# Minibinder design review: germin-like protein

The target was a germin-like protein from Mesangiospermae.

Target sequence: MSSRMSAWFVVNVVLLSMHLVSASDSDPLQDYCIPNPELSSLFPSSCKNSSLVTVDDFVFSGIKSPGDSMKTGFSSIPVGSSAFPGLNTLGMSFVRADFEPGGINVPHYHPRATEVAFVLEGTIYSGFVDSRNRVFAKVLEKGEVMVFPRGLLHFQMNVGDTTATILGSFNSQNPG

Starting binder sequence: GITVRVDIYKEPNGKTTIITFYFLDDPEIPGYHRITVTLTRDANGKQTYDIKEEDGSIPAEDLQ

Backbone model:
Amino acid sequence: MSSRMSAWFVVNVVLLSMHLVSASDSDPLQDYCIPNPELSSLFPSSCKNSSLVTVDDFVFSGIKSPGDSMKTGFSSIPVGSSAFPGLNTLGMSFVRADFEPGGINVPHYHPRATEVAFVLEGTIYSGFVDSRNRVFAKVLEKGEVMVFPRGLLHFQMNVGDTTATILGSFNSQNPG
Amino acid sequence: GITVRVDIYKEPNGKTTIITFYFLDDPEIPGYHRITVTLTRDANGKQTYDIKEEDGSIPAEDLQ
């Protein structure tokens, strides 16, 4: 009697728990949520009144030119939701990276996102390391694309003789 | 996880740059996968590259 009641009780509790989790995830998203810049750190769910939203809230002009070259001959302009409030709640961000010949983006990772990197100009030696410590690396030309799976350590280096440019896209508004 | 070290050597004359990536499996065990990229600039200013991959063991003092 007790063993059968215990098993029956456990099954019902598990099923109830599963229903509660599923119900909490069903709400639809709004088209957008433009945060108030002065209040977003205190009230992250607060959206700008939609009657005040304009096309300029969805446009970013800060990567028309490359960033300043650094000691390694590499510059990067990340564009997440804090720099581009129009991305808020939309699950995306991007980066412009520019490399002088021999310039290197040293091994790094993005804990919250997969990156898709597009070689827009030049010749880039590009690679990543998987969770079993296997290295996948290749020299990419203009027009080629490489995927860096979420959270994996990766690197890029300009092995050509001209400036190279990469546009990176992320499936998170704050890739890390 | 993995530890990565990058060493960069540039010849004073600017002709050759050598970049070495060390991918270390365990910081207490000196096993590695190593990638050596050699960039060479010729007399006409054209840069070429050579990429060599190796597996090996490096004494701990060489990694510090």
């Amino acid at each position: 009697m007790s063993s059968r009641m215990s098993a029956w009780f456990v099954v019902n509790v598990v099923l109830l728990s599963m229903h509660l989790v599923s119900a909490s995830d069903s709400d639809p998203l709004q088209d957008y949520c433009i945060p108030n810049p002065e209040l977003s750190s205190l009230f992250p769910s607060s959206c700008k009144n939609s009657s005040l939203v304009t096309v300029d809230d969805f446009v970013f002009s800060g990567i028309k030119s490359p960033g300043d070259s650094m000691k390694t001959g590499f510059s990067s302009i990340p564009v997440g939701s804090s720099a581009f409030p129009g991305l808020n709640t939309l699950g995306m961000s991007f980066v412009r990276a520019d490399f002088e010949p021999g310039g290197i983006n040293v091994p790094h990772y993005h804990p919250r996102a997969t990156e898709v990197a597009f070689v827009l100009e030049g010749t880039i030696y590009s690679g990543f390391v998987d969770s079993r410590n296997r290295v996948f690396a290749k020299v990419l030309e203009k027009g080629e694309v490489m995927v860096f799976p979420r959270g994996l350590l990766h690197f890029q280096m300009n092995v050509g003789d001209t400036t190279a440019t990469i546009l990176g896209s992320f499936n998170s508004q704050n890739p890390g | 996880g993995i530890t990565v070290r990058v060493d960069i050597y540039k010849e004073p004359n600017g002709k050759t740059t050598i970049i070495t990536f060390y991918f270390l499996d365990d910081p207490e065990i000196p096993g590695y996968h190593r990638i050596t990229v050699t960039l060479t600039r010729d007399a006409n200013g054209k840069q070429t590259y050579d990429i060599k991959e190796e597996d090996g063991s490096i004494p701990a003092e060489d990694l510090q």

All structures and all effects of replacements described here were computed predictions, not measurements.

## The second and third strands

The first candidate put alanine in place of Thr17, a residue on the binder's second strand with no steady target contact. This left the predicted hold on the target tighter than at the start, and the candidate became the working design. Ala17 packed against the target's Met157, and the binder's Lys10 gained a hydrogen bond to the backbone of target Gly102. A small nonpolar side chain may have let the strand settle closer to the methionine.

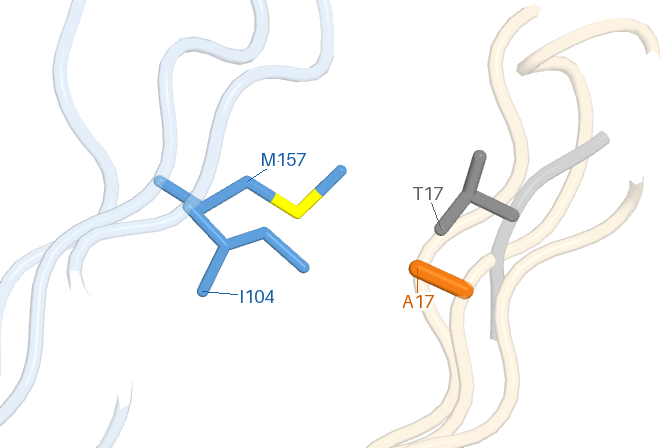
Alanine in place of Thr17 near target Ile104 and Met157, with the old binder overlaid on the new pose, the old side chain gray, the new one orange and target residues blue. Throughout, dashed lines are the polar contacts of just the one model drawn; a bond that most other predictions lack is treated as absent in the text.

Next came valine in place of Pro30, on the binder's third strand and out of regular contact with the target. The prediction suggested better binding, and the replacement was kept. Val30 made no lasting contact either, so the interface offered no explanation. Valine generally suits a strand better than proline, which may have steadied the fold.

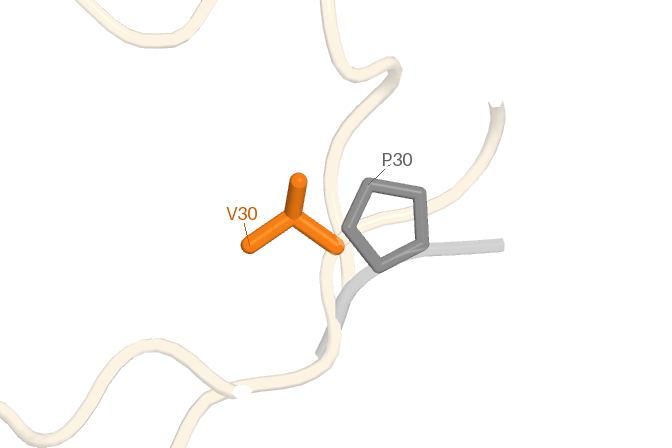
Valine in place of Pro30, with no target residue near enough to draw.

Valine in place of Ile19 shortened a second-strand side chain that only grazed the target's Phe155. In predicted binding, the working design had a large advantage. Val19 merely brushed target Met157, and the binder's Phe21 lost target Pro107 and Leu153. Removing even one carbon may have left this hydrophobic patch underfilled.

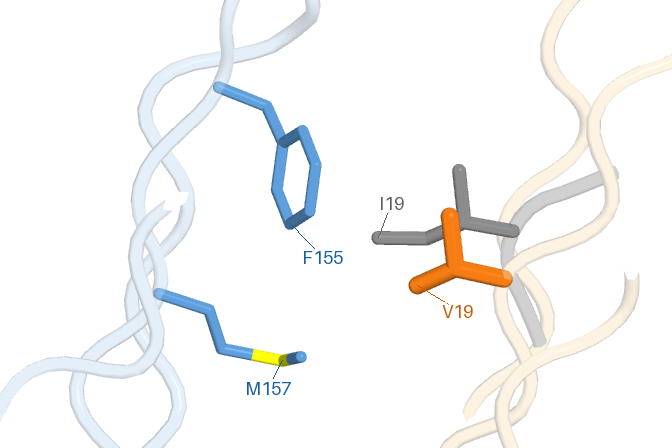
Valine in place of Ile19, beside target Phe155 and Met157.

## The fourth strand and the sheet's edges

One candidate carried lysine in place of Gln47, on the binder's fourth strand. The glutamine hydrogen-bonded to the backbone of target Gly160 and lay against Asp161, to which it also made a backbone hydrogen bond. Of the two, the working design was by far the better predicted binder. Lys47 formed a salt bridge with Asp161 but gave up the earlier contacts, and the binder's Phe21 came off target Pro107 and Leu153. The charge pair apparently could not substitute for a close fit against the loop.

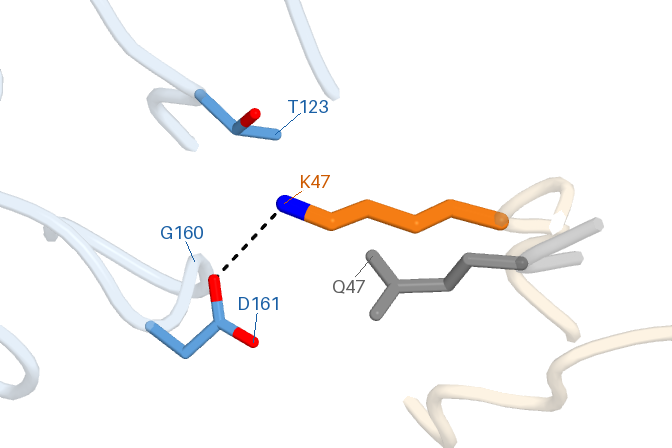
Lysine in place of Gln47 near target Thr123, Gly160 and Asp161, with the old binder overlaid on the new pose.

Isoleucine in place of Val6 enlarged a first-strand residue resting on the target's Pro107. It loosened the modelled hold, and Val6 stayed. Ile6 still reached Pro107, but the binder's Phe21 lost target Leu153, so the added bulk may have disturbed nearby packing.

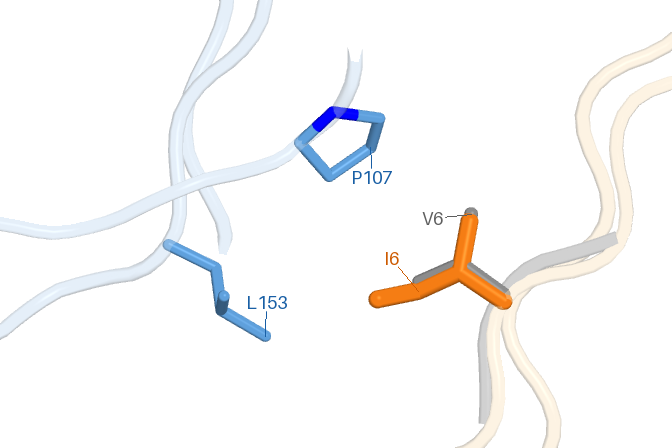
Isoleucine in place of Val6, beside target Pro107 and Leu153.

Lysine in place of Gly31 altered a third-strand position with no consistent target contact. The calculation suggested essentially unchanged binding, and the glycine remained. Lys31 found no partner either, which probably explained the indifference.

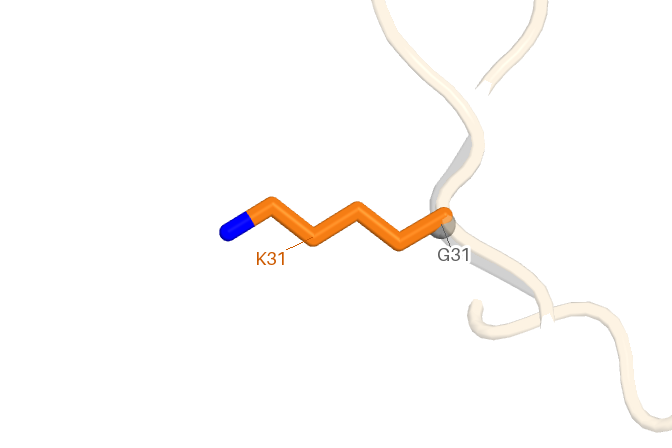
Lysine in place of Gly31, with no target residue near enough to draw.

Leucine in place of Ile51 reshaped a fourth-strand side chain that lay against the target's Tyr125. The predicted advantage went heavily to the working design. Leu51 still touched Tyr125, so the contacts did not account for the gap. Isoleucine branches next to the backbone, which may have supported the strand or fitted the ring better.

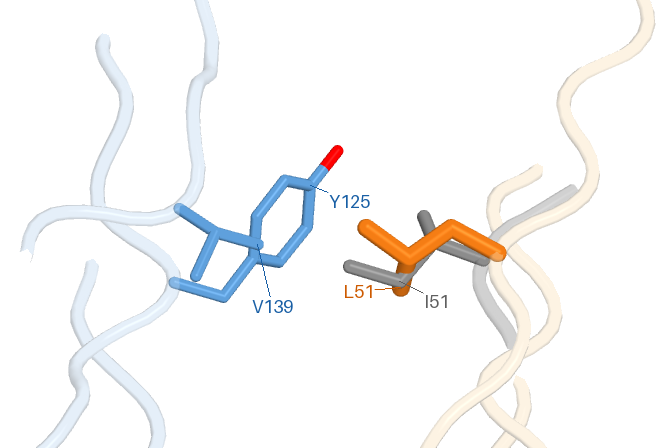
Leucine in place of Ile51, beside target Tyr125 and Val139.

## Backbone contacts on the target

Glutamine in place of Lys15 removed a charge from a second-strand position that had no stable target contact. The candidate was the better predicted binder and became the working design. Gln15 rested on target Gly102 and hydrogen-bonded to its backbone, while the binder's Lys10 lost its own bond there. The first strand also rearranged its contacts, placing binder Ile2, Val4 and Val6 on target Leu153, Pro107 and Val106 respectively. A neutral amide plausibly suited the accessible backbone of a glycine.

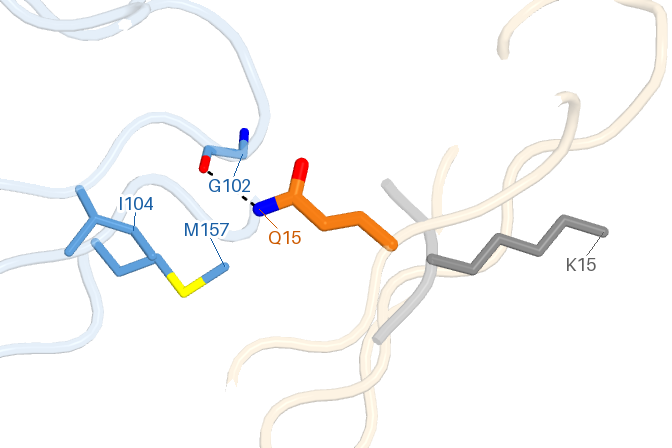
Glutamine in place of Lys15, beside target Gly102, Ile104 and Met157.

Methionine in place of Gln47 followed, where the glutamine now hydrogen-bonded to the backbone of target Val159 and Gly160 and leaned on Asp161. The predicted hold stayed about as it was, and Gln47 was retained. Met47 packed against Gly160 and Asp161, with a backbone hydrogen bond to the latter. The amide thus seemed dispensable if a neutral side chain covered the loop, as lysine had not.

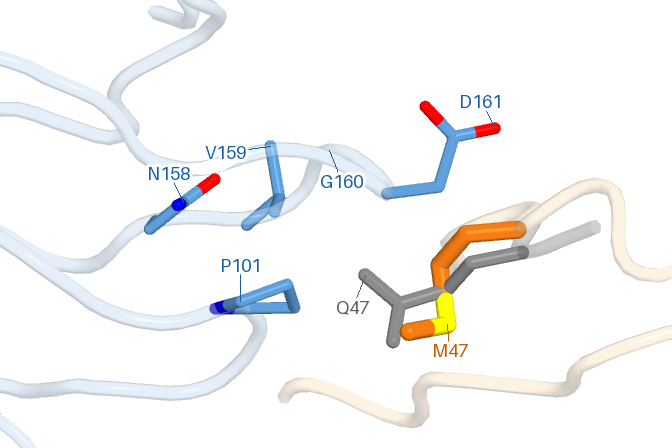
Methionine in place of Gln47, beside target Pro101, Asn158, Val159, Gly160 and Asp161.

## Around the aromatic residues

Valine in place of Ile19 was tried again, with the isoleucine now seated on the target's Pro107 and Phe155. The model suggested much poorer binding, and Ile19 stayed. Val19 hardly reached Pro107, the pose shifted, and the first strand lost the contacts that had come with Gln15. Valine again appeared too short for the space.

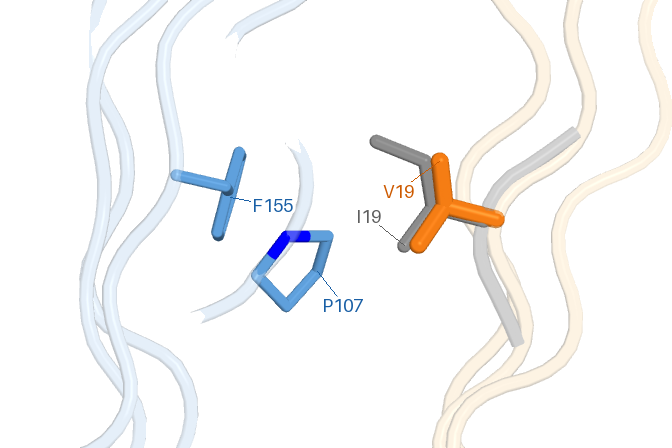
Valine in place of Ile19, beside target Pro107 and Phe155.

Glutamine in place of Glu53 neutralized a fourth-strand residue that skimmed the target's Tyr125. Predicted binding was roughly a tie, so the working design stood. Gln53 touched target Tyr125 and Val135 only lightly, and charge seemed to matter little at this margin.

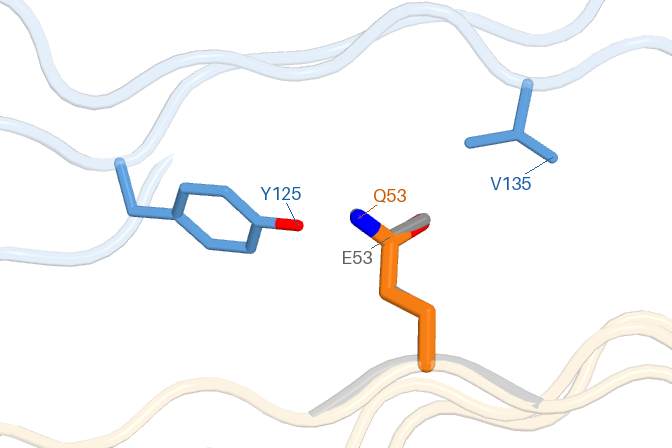
Glutamine in place of Glu53, beside target Tyr125 and Val135.

Threonine in place of Phe23 removed a second-strand ring that lay on the target's Asn133. The better predicted binder of the pair was the working design. Thr23 hydrogen-bonded to Asn133, but the binder's Asp25 lost its bond to the same residue. Trading one polar contact for another probably did little to make up for the broad ring.

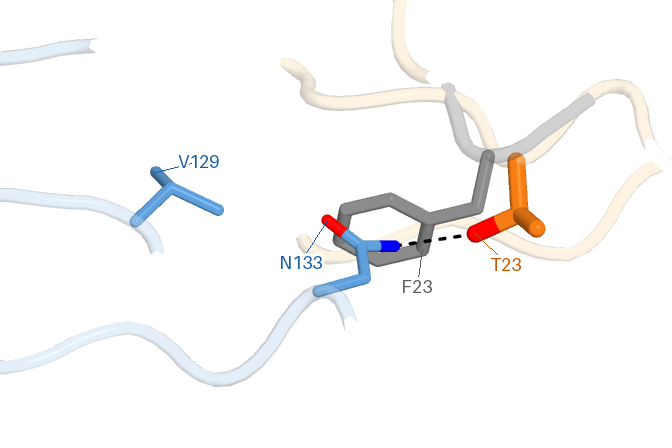
Threonine in place of Phe23, beside target Val129 and Asn133.

## The first and second strands

Arginine in place of Val4 brought a long, charged side chain to a first-strand position touching the target's Pro107. It left the computed hold much as before and was not adopted. Arg4 packed against target Pro107 and Leu153 and hydrogen-bonded to the proline's backbone, while the binder's Phe21 exchanged target Val135 for Leu153. Arginine's hydrocarbon stem may have stood in for valine.

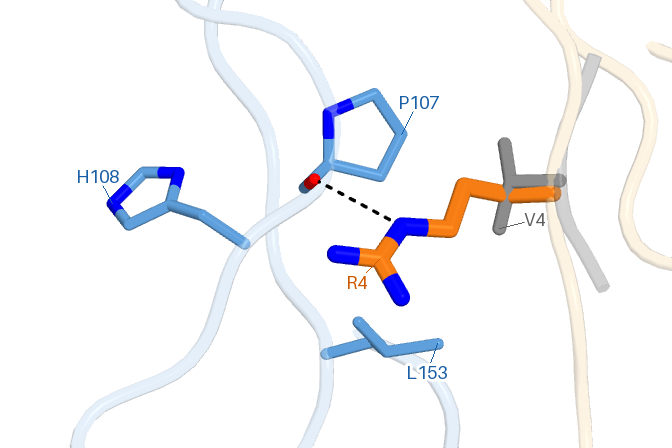
Arginine in place of Val4, beside target Pro107, His108 and Leu153.

Isoleucine in place of Phe23 kept the binder's contact with target Asn133 nonpolar but made it aliphatic. The prediction pointed to far poorer binding, and Phe23 remained. Ile23 still met Asn133, yet the first strand's contacts rearranged, with Ile2 leaving target Leu153. Together with the threonine result, this suggested that the ring's size or flat shape mattered more than hydrophobicity alone.

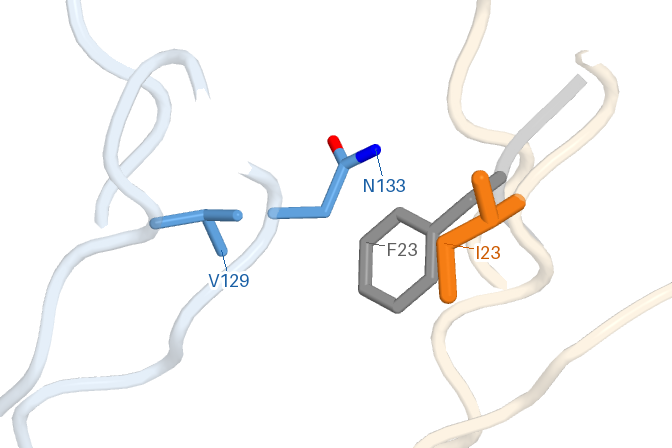
Isoleucine in place of Phe23, beside target Val129 and Asn133.

Phenylalanine in place of Ala17 set a ring where the binder's methyl group met target Met157. The advantage in modelled binding lay with the working design. Phe17 reached target Gly102 as well as Met157, but binder Ile2, Val4 and Val6 all changed partners. Since alanine had also outdone threonine, the site probably had little room to spare.

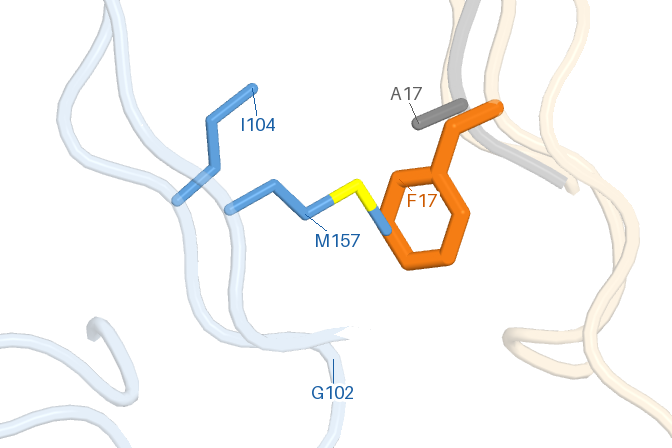
Phenylalanine in place of Ala17, beside target Gly102, Ile104 and Met157.

Leucine in place of Ile19 changed the branching of the binder side chain on target Pro107 and Phe155. Neither design was clearly the better predicted binder, and Ile19 was kept. Leu19 preserved both contacts and added target Ile104, while the binder's Phe21 lost target Val135. Unlike valine, leucine was apparently large enough to fill the space.

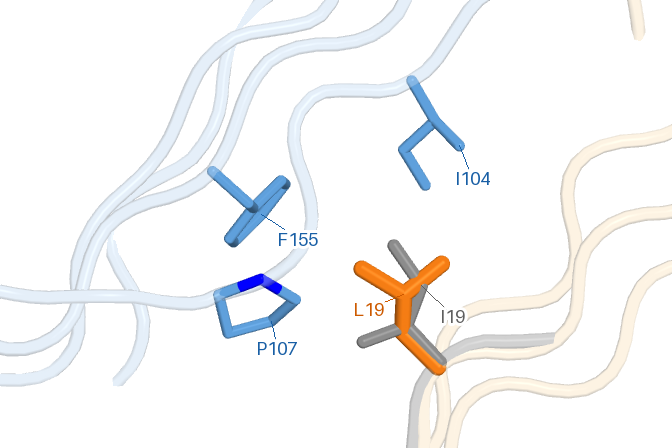
Leucine in place of Ile19, beside target Ile104, Pro107 and Phe155.

## The interface as a whole

The best design carried glutamine in place of Lys15, alanine in place of Thr17 and valine in place of Pro30. It was predicted to bind far better than the starting design, with a confidently modelled interface.

Final binder sequence: GITVRVDIYKEPNGQTAIITFYFLDDPEIVGYHRITVTLTRDANGKQTYDIKEEDGSIPAEDLQ

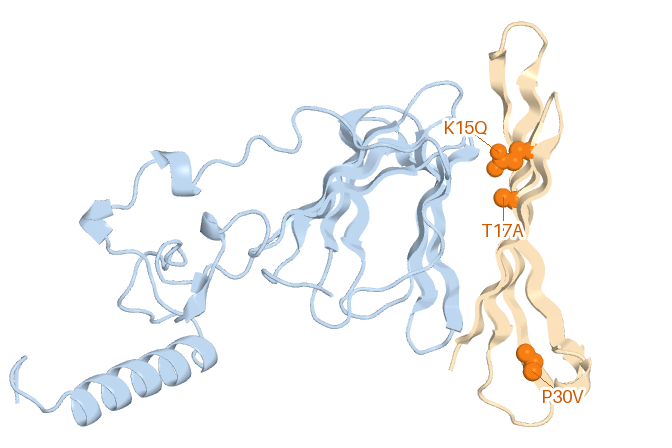
The final complex, with the target pale blue, the binder pale orange and side chains that differ from the start as orange spheres.

The predictions favored a sheet of closely fitted, mostly hydrophobic side chains. Binder position 19 needed isoleucine or leucine against target Pro107 and Phe155, position 17 a small alanine against Met157, position 23 phenylalanine against Asn133, and position 51 isoleucine against Tyr125. The binder's Phe21, His33, Ile35, Val37, Leu39 and Tyr49 covered much of the remaining surface, though none was varied.

At the edges, the predictions favored neutral side chains: glutamine at binder position 15 for the target's Gly102 backbone, and glutamine or methionine at 47 for the loop from Val159 to Asp161. Away from the interface, they preferred valine to proline at 30, while positions 4, 31 and 53 tolerated the changes tried. The replacements to avoid were valine at 19, phenylalanine at 17, isoleucine at 6, threonine or isoleucine at 23, leucine at 51, and lysine at 47 despite its salt bridge.